# Side-chain swaps in a minibinder against the ADP-ribose pyrophosphatase YjhB

The surface covered by the binder on YjhB, a NUDIX-family ADP-ribose pyrophosphatase from Actinomycetes, comprised strands bearing tryptophans and arginines, a glutamate-rich helix, and loops presenting tryptophan, histidine and methionine. The 89-residue minibinder met it with three helices, chiefly the first. All structures and effects on binding described here were computed, not measured.

Target sequence: MNGSGDGWVRCALGHRHWGLYGAAGLLVRHRDPDSGSEWVLLQHRADWSHHGGTWGVPGGARDSGETAREAALREGAEESDLDLDMLREADTFVDDHGGWSYTTVVLRSPAAPPVAVRGMESTELRWVRTDRLGELDLHPGFAGTWPRVRELGA

Starting binder sequence: GFEAFKRLARMFYRYTRAAGDAVAGLKNEGVDVDELERAFYKVYDQNEKVQEAADDEKLAEEEGPRLVAELRKLREEYKAAYFEAKARQ

Co-folded model of the target and the binder:
Amino acid sequence: MNGSGDGWVRCALGHRHWGLYGAAGLLVRHRDPDSGSEWVLLQHRADWSHHGGTWGVPGGARDSGETAREAALREGAEESDLDLDMLREADTFVDDHGGWSYTTVVLRSPAAPPVAVRGMESTELRWVRTDRLGELDLHPGFAGTWPRVRELGA
Amino acid sequence: GFEAFKRLARMFYRYTRAAGDAVAGLKNEGVDVDELERAFYKVYDQNEKVQEAADDEKLAEEEGPRLVAELRKLREEYKAAYFEAKARQ
């Protein structure tokens, strides 16, 4: 098995999570230089996944020895054809559950090209203008995180 | 070829991780996941065989297609179990 982070963890709140070493997600932002519009890259989650049919960031369990940044970048590369070399790190945000955490790694892209899905976990990747996020059914984790990170990397 | 097989194995590895997360989510929401967990472990165990073959070119040539065919079948069974469990929510 390539997934050294495979396994169940119970956090301090009593909830069960998949990922022995926590999880990380990749939030890619773009500011259109002409209009000033702010955009984020979101994935439409497969119906069979937790909160399937919602929009969130690519992400997954960390493997042993990975930083959250390494895991987020690996997840982005595995889910999509996103060009990671053009991205610049802006910041991170940790949602700590006690004994298990989810880290959102926030990166800035100079462009917003179409991004194709690579895996089976999502049905689409889409650049979404941030002032229109309310029109989408957002993954609860991303919905809770976005207000707290939206000023990062500005 | 072996590189194509390795890419396919990576996709199934990620599927298995997403399935594990989904099982945990439904359980945390109070859903009875006993049947779903059984289906998940069948996928998980078969995926381990596919991952072993992804590290062994000769094994991938000899057994890869058979291992993947079985994993695809178990994956469909898992999906059916997932939607049955979710319907009880």
């Amino acid at each position: 098995m390539n997934g050294s982070g495979d396994g169940w963890v119970r956090c301090a709140l009593g909830h069960r999570h998949w990922g022995l070493y926590g999880a990380a997600g990749l939030l890619v932002r773009h500011r259109d230089p002409d209009s000033g519009s702010e955009w984020v890259l979101l994935q439409h989650r497969a119906d069979w996944s937790h909160h399937g049919g919602t929009w969130g960031v690519p992400g997954g369990a960390r493997d042993s020895g990975e930083t959250a940044r390494e895991a987020a970048l690996r997840e982005g590369a595995e889910e999509s054809d996103l060009d990671l070399d053009m991205l610049r790190e802006a910041d991170t945000f940790v949602d700590d559950h006690g004994g298990w955490s989810y880290t959102t790694v926030v990166l800035r892209s100079p462009a917003a090209p179409p991004v194709a899905v690579r895996g089976m976990e999502s049905t689409e990747l889409r650049w979404v203008r941030t002032d229109r996020l309310g029109e989408l059914d957002l993954h609860p984790g991303f919905a809770g995180t976005w207000p707290r990170v939206r000023e990062l990397g500005a | 070829g072996f590189e194509a097989f390795k890419r396919l194995a990576r996709m199934f590895y990620r599927y298995t991780r997403a399935a594990g997360d989904a099982v945990a989510g439904l359980k945390n929401e109070g859903v009875d996941v006993d049947e779903l967990e059984r289906a998940f472990y069948k996928v998980y165990d078969q995926n381990e065989k596919v991952q072993e073959a992804a590290d062994d070119e000769k094994l991938a040539e000899e057994e890869g297609p058979r291992l993947v065919a079985e994993l695809r079948k178990l994956r469909e069974e898992y999906k059916a179990a997932y939607f049955e469990a979710k319907a009880r929510q």

## Arg17→Tyr and Gly25→Ser

In binder helix 1, Arg17 formed salt bridges with target Asp6 and Asp63 and hydrogen-bonded to the Ala61 backbone, while Gly25 grazed target His50. With tyrosine and serine in their respective places, predicted engagement was greatly impaired. No reliable pose emerged. Lost charge pairing may have contributed, but the swaps' effects could not be separated.

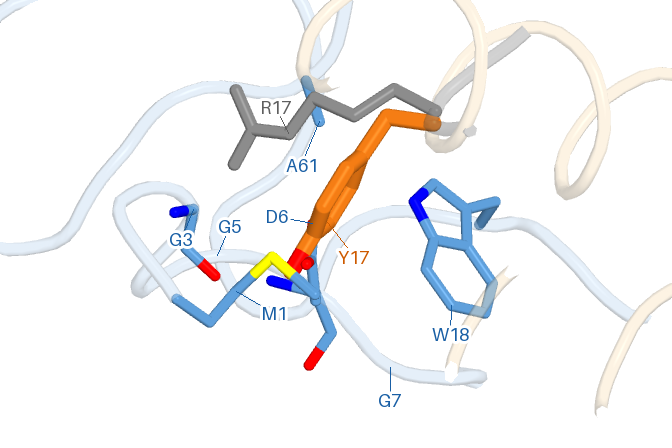
Arg17→Tyr laid onto the earlier pose, with the old side chain gray, the new one orange, and target residues, including Asp6 and Ala61, blue. Dashes in these pictures mark polar contacts in a single prediction; the discussion ignores those that don't recur across predictions.

## Asn28→Asp

Asn28, in helix 1, lay against target His15 and Arg16 and hydrogen-bonded to the latter's backbone. With aspartate in place, the target was predicted to be engaged worse than by the running best. The pose was uncertain, but aspartate lacks the amide's hydrogen-bond donor, which the backbone contact may have required.

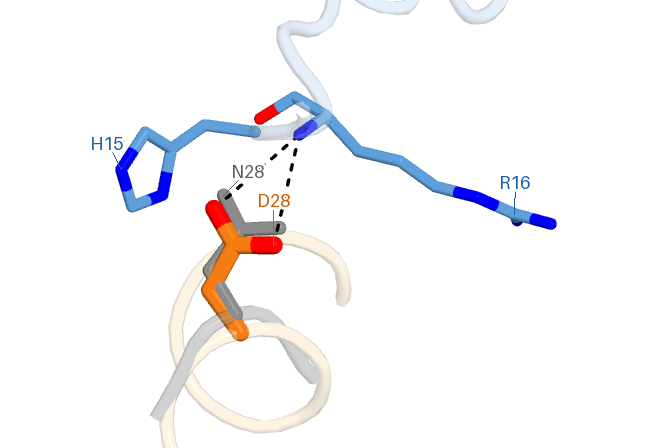
Asn28→Asp beside target His15 and Arg16.

## Phe40→Met

Phe40, in helix 2, rested on target Trp8 and Trp18. The methionine variant's modelled grip was far looser than before, and it could not be placed with confidence. A flexible chain probably substituted poorly for a flat ring against the tryptophans.

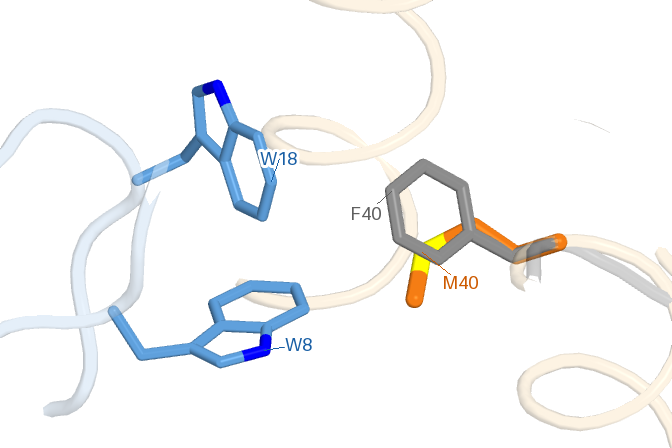
Phe40→Met laid onto the earlier pose, with target Trp8 and Trp18.

## Tyr15→Phe

Tyr15, in helix 1, packed against target Trp48. Carrying phenylalanine instead, the binder was expected to attach much more firmly, and this design became the running best. The ring still met Trp48, so the contacts did not explain the gain; possibly the hydroxyl had been costly to bury.

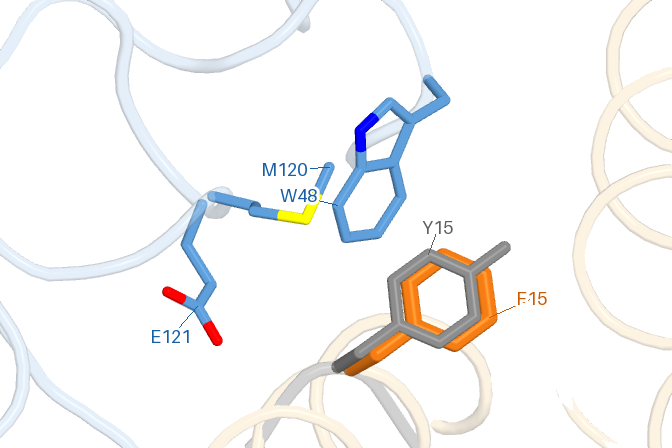
Tyr15→Phe near target Trp48, Met120 and Glu121.

## Arg17→Pro

Here proline replaced binder Arg17, the partner of target Asp6, Asp63 and Ala61. Computed engagement was severely impaired. Proline only brushed target Trp18 and Ala61, although binder Ala22 gained contact with target Ser49. As with tyrosine, losing arginine's polar interactions was a plausible cost, and proline may also have strained the helix.

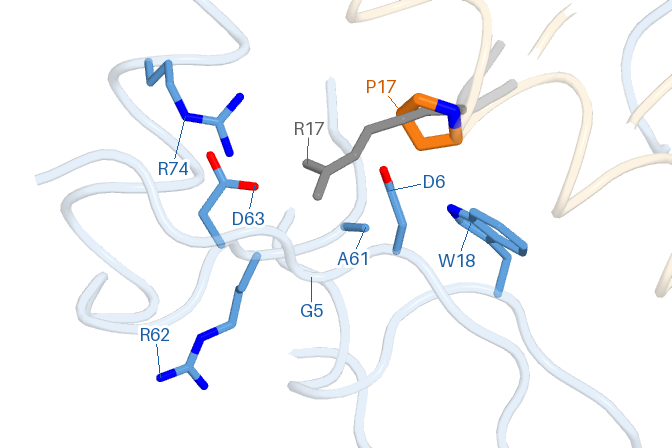
Arg17→Pro among target Asp6, Trp18, Ala61 and Asp63.

## Gly20→Ile

Gly20, in helix 1, made only glancing contact with target Trp8 and Trp18. With isoleucine there, predicted engagement was far worse than for the running best. No dependable pose was obtained; the branched side chain may have been too bulky for the space.

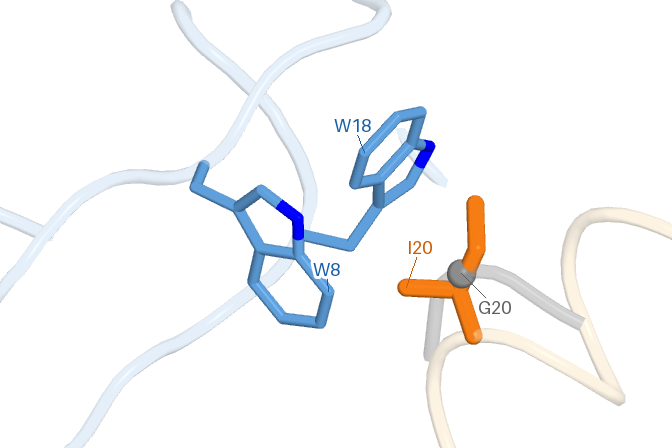
Gly20→Ile facing target Trp8 and Trp18.

## Gly20→Ala

The same glycine, at the edge of the target's tryptophan pair, was next swapped for alanine. This variant's computed grip was tighter than before, and the swap was carried forward. Ala20 packed against both rings, suggesting that a methyl group filled a small gap; alanine also favors helices. Binder Tyr13 gained a hydrogen bond to target Asp6, while some packing elsewhere was lost.

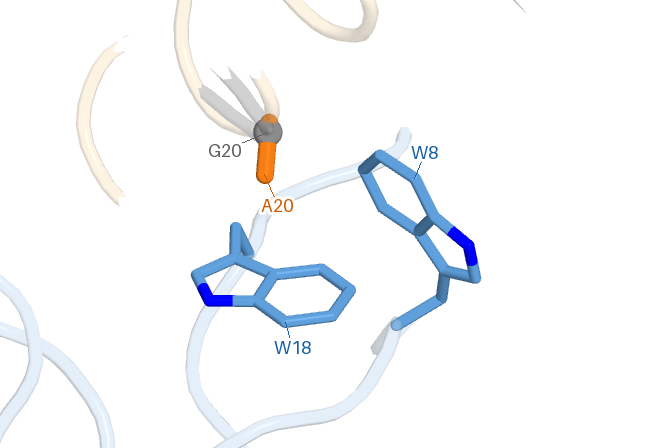
Gly20→Ala facing target Trp8 and Trp18.

## Phe15→Asp and Tyr44→Phe

Binder Phe15 contacted target Trp48, and Tyr44, in helix 2, contacted target Trp18. Carrying aspartate at 15 and phenylalanine at 44, the binder was predicted to attach far less firmly. Its placement was unresolved. A charge in place of a ring against Trp48 seemed the likelier cause, but neither swap was tested alone.

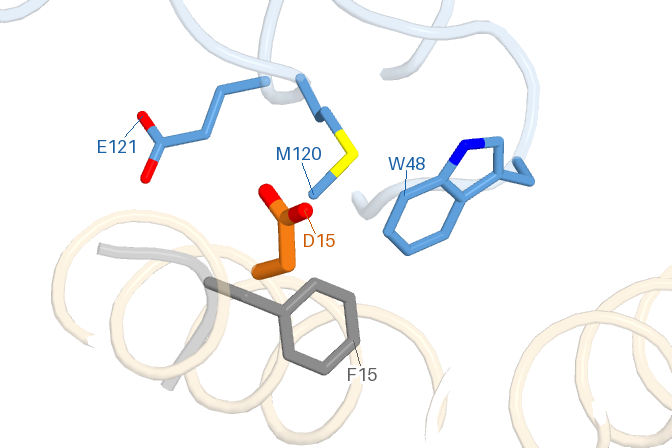
Phe15→Asp near target Trp48, Met120 and Glu121.

## Phe83→Leu

Phe83, in helix 3, leaned on target Asp47 and Trp48. When the binder took on leucine, its modelled engagement was impaired. Leucine scarcely reached Asp47 and no longer met Trp48, and binder Tyr44 lost contact with target Trp18. The larger ring apparently covered the Trp48 loop better.

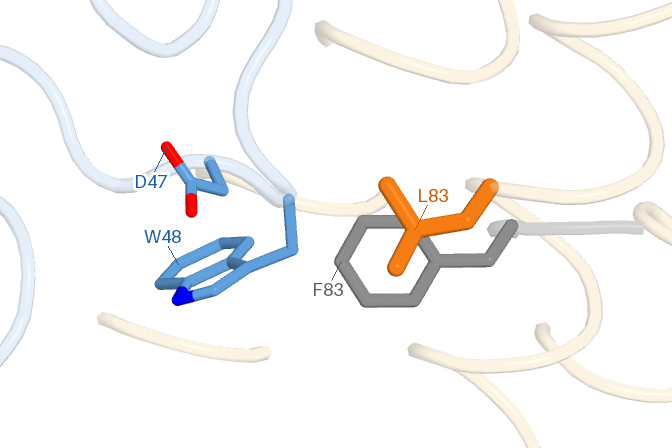
Phe83→Leu beside target Asp47 and Trp48.

## Tyr82→Phe

Binder Tyr82, also in helix 3, packed against target Trp48 and hydrogen-bonded to the Ser49 backbone. With phenylalanine in place, the target was predicted to be engaged better than by the running best, and the swap was kept. Phe82 lay against both Trp48 and Ser49, so nonpolar packing seemed to outweigh the lost hydrogen bond.

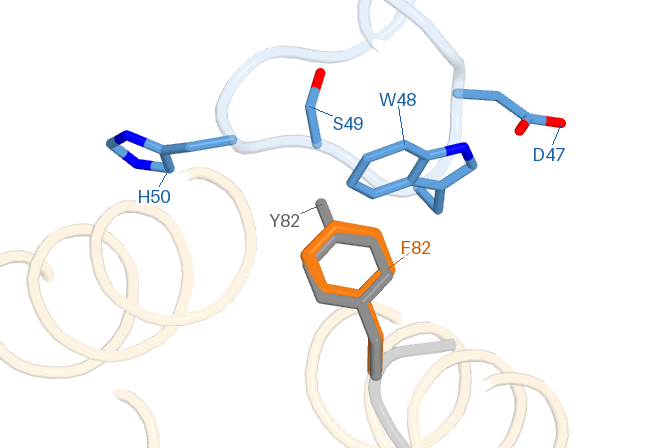
Tyr82→Phe alongside target Trp48 and Ser49.

## Gly25→Gln

Binder Gly25 lightly touched target His50. The glutamine variant's predicted grip was much looser than before. Gln25 packed against target His50 and His51 and hydrogen-bonded to His51, but binder Ala22 and Glu29 lost their hold on His50, as did Phe82 on target Ser49. The long side chain probably made its contacts by disturbing a better arrangement.

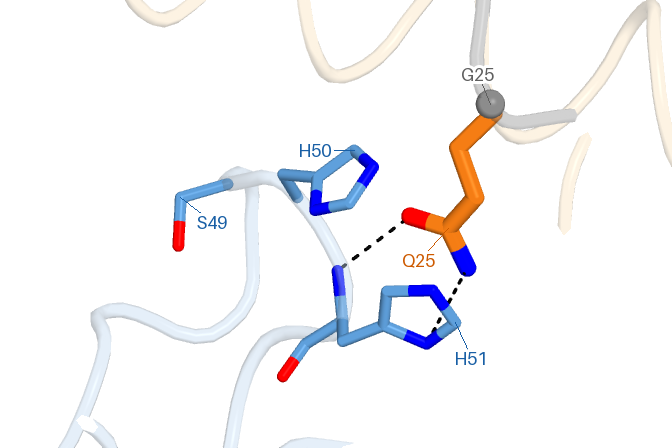
Gly25→Gln near target Ser49, His50 and His51.

## Asp21→Thr

Asp21, in helix 1, skimmed target Trp18, Arg45 and His50. Carrying threonine, the binder was expected to attach about as firmly, and the running best stood. Thr21 remained marginal to Trp18 and His50, while binder Arg17 traded its salt bridge with target Asp6 for bridges with Glu75 and Glu78. Gains and losses may have balanced.

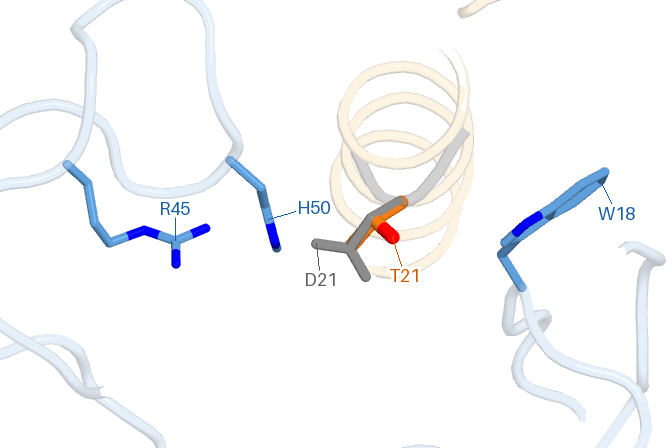
Asp21→Thr among target Trp18, Arg45 and His50.

## Asp21→Val and Asn28→His

Valine replaced the lightly engaged binder Asp21, and histidine replaced Asn28, which had held target His15 and Arg16. Predicted engagement was greatly impaired. Val21 packed against target Trp8, Trp18 and His50, but His28 made no stable contact, and binder Ala20 and Val23 parted from Trp8. Crowding at 21, the lost backbone bond at 28, or both could have been responsible.

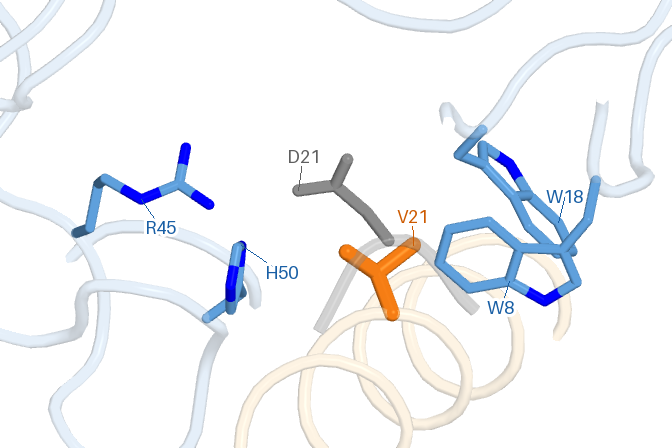
Asp21→Val among target Trp8, Trp18, Arg45 and His50.

## Lys27→Glu and Asn47→Leu

Lys27, in helix 1, sat near the like charge of target Arg16, whereas Asn47, in helix 2, had no lasting target contact. With glutamate at 27 and leucine at 47, computed engagement was better than for the running best, and both swaps were retained. Glu27 formed salt bridges with target Arg10 and Arg16, and Leu47 packed against target Asn2. Turning repulsion into attraction plausibly helped, although neither swap could be credited alone.

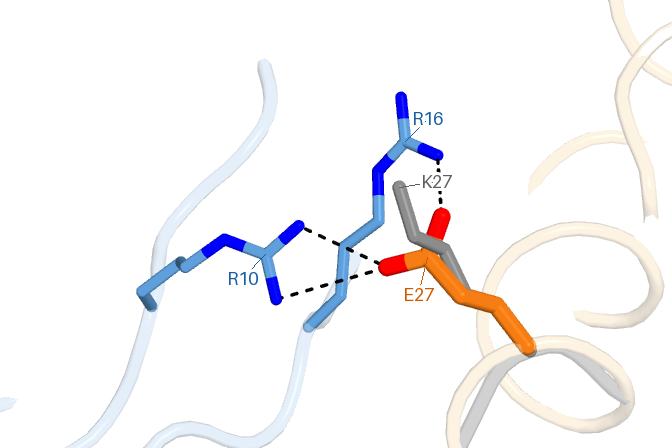
Lys27→Glu beside target Arg10 and Arg16.

## Met11→Arg

Met11, in helix 1, rested on target Met120. The arginine variant's modelled grip was neither appreciably tighter nor looser, so methionine stayed. Arg11 kept that packing and added a hydrogen bond to the backbone of target Arg118. Its aliphatic stem probably stood in for methionine, with the bond bringing little net benefit.

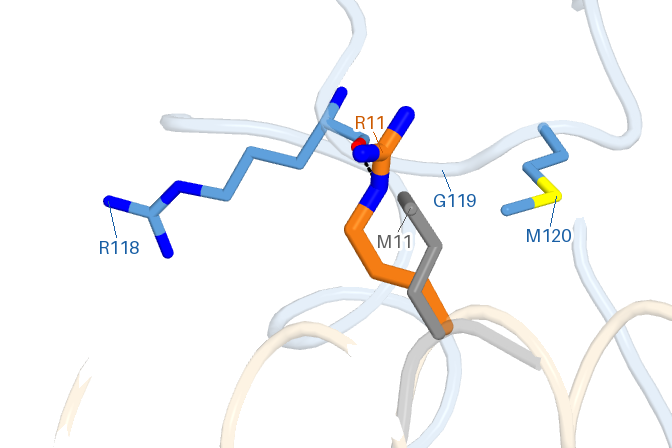
Met11→Arg near target Arg118, Gly119 and Met120.

## Ala20→Met

Binder Ala20 nestled against target Trp8 and Trp18. Carrying methionine there, the binder was predicted to attach far less firmly. Met20 still touched both tryptophans, but binder Phe40 lost them. Consistent with the isoleucine result, the site appeared to have room only for a small side chain.

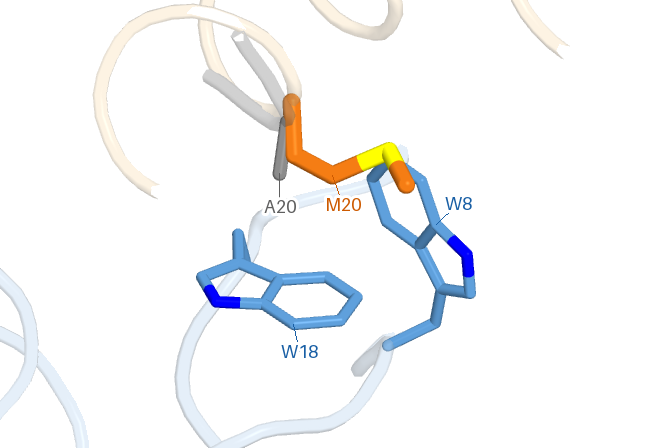
Ala20→Met facing target Trp8 and Trp18.

## The combined swaps and the target's preferences

The best design overall combined Tyr15→Phe, Gly20→Ala, Lys27→Glu, Asn47→Leu and Tyr82→Phe. Its interface was confidently modelled, and its predicted binding was far better than that of the starting design.

Best binder sequence: GFEAFKRLARMFYRFTRAAADAVAGLENEGVDVDELERAFYKVYDQLEKVQEAADDEKLAEEEGPRLVAELRKLREEYKAAFFEAKARQ

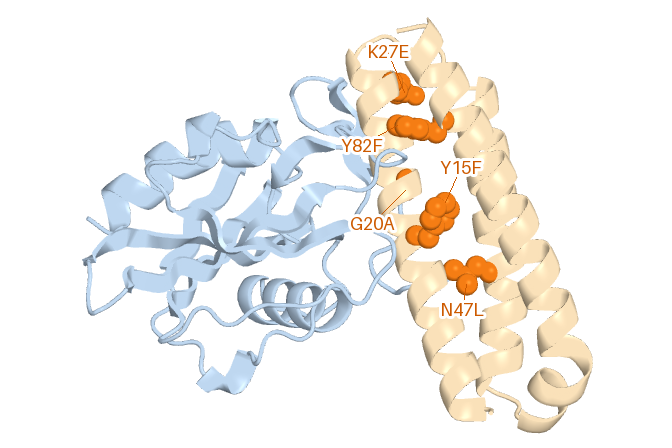
The whole final complex, with the target pale blue, the binder pale orange, and side chains differing from the start as orange spheres.

The predictions favored nonpolar cover for the target's tryptophans: phenylalanines at binder positions 15, 82 and 83 around Trp48, and Phe40 with a small alanine at 20 against Trp8 and Trp18. Among polar binder residues, they favored Arg17 near the target's acidic side chains, Asn28 against the backbone of target Arg16, and Glu27, tested only together with Leu47, facing the strand arginines. Binder Arg14 paired with target glutamates but was never varied.

Arginine at binder position 11 and threonine at 21 were tolerated. The predictions argued against bulk at 20 or 25, proline at 17, aspartate at 28, and giving up the rings at 40 or 83. Added contacts were no guarantee of better predicted binding, especially where they displaced existing ones.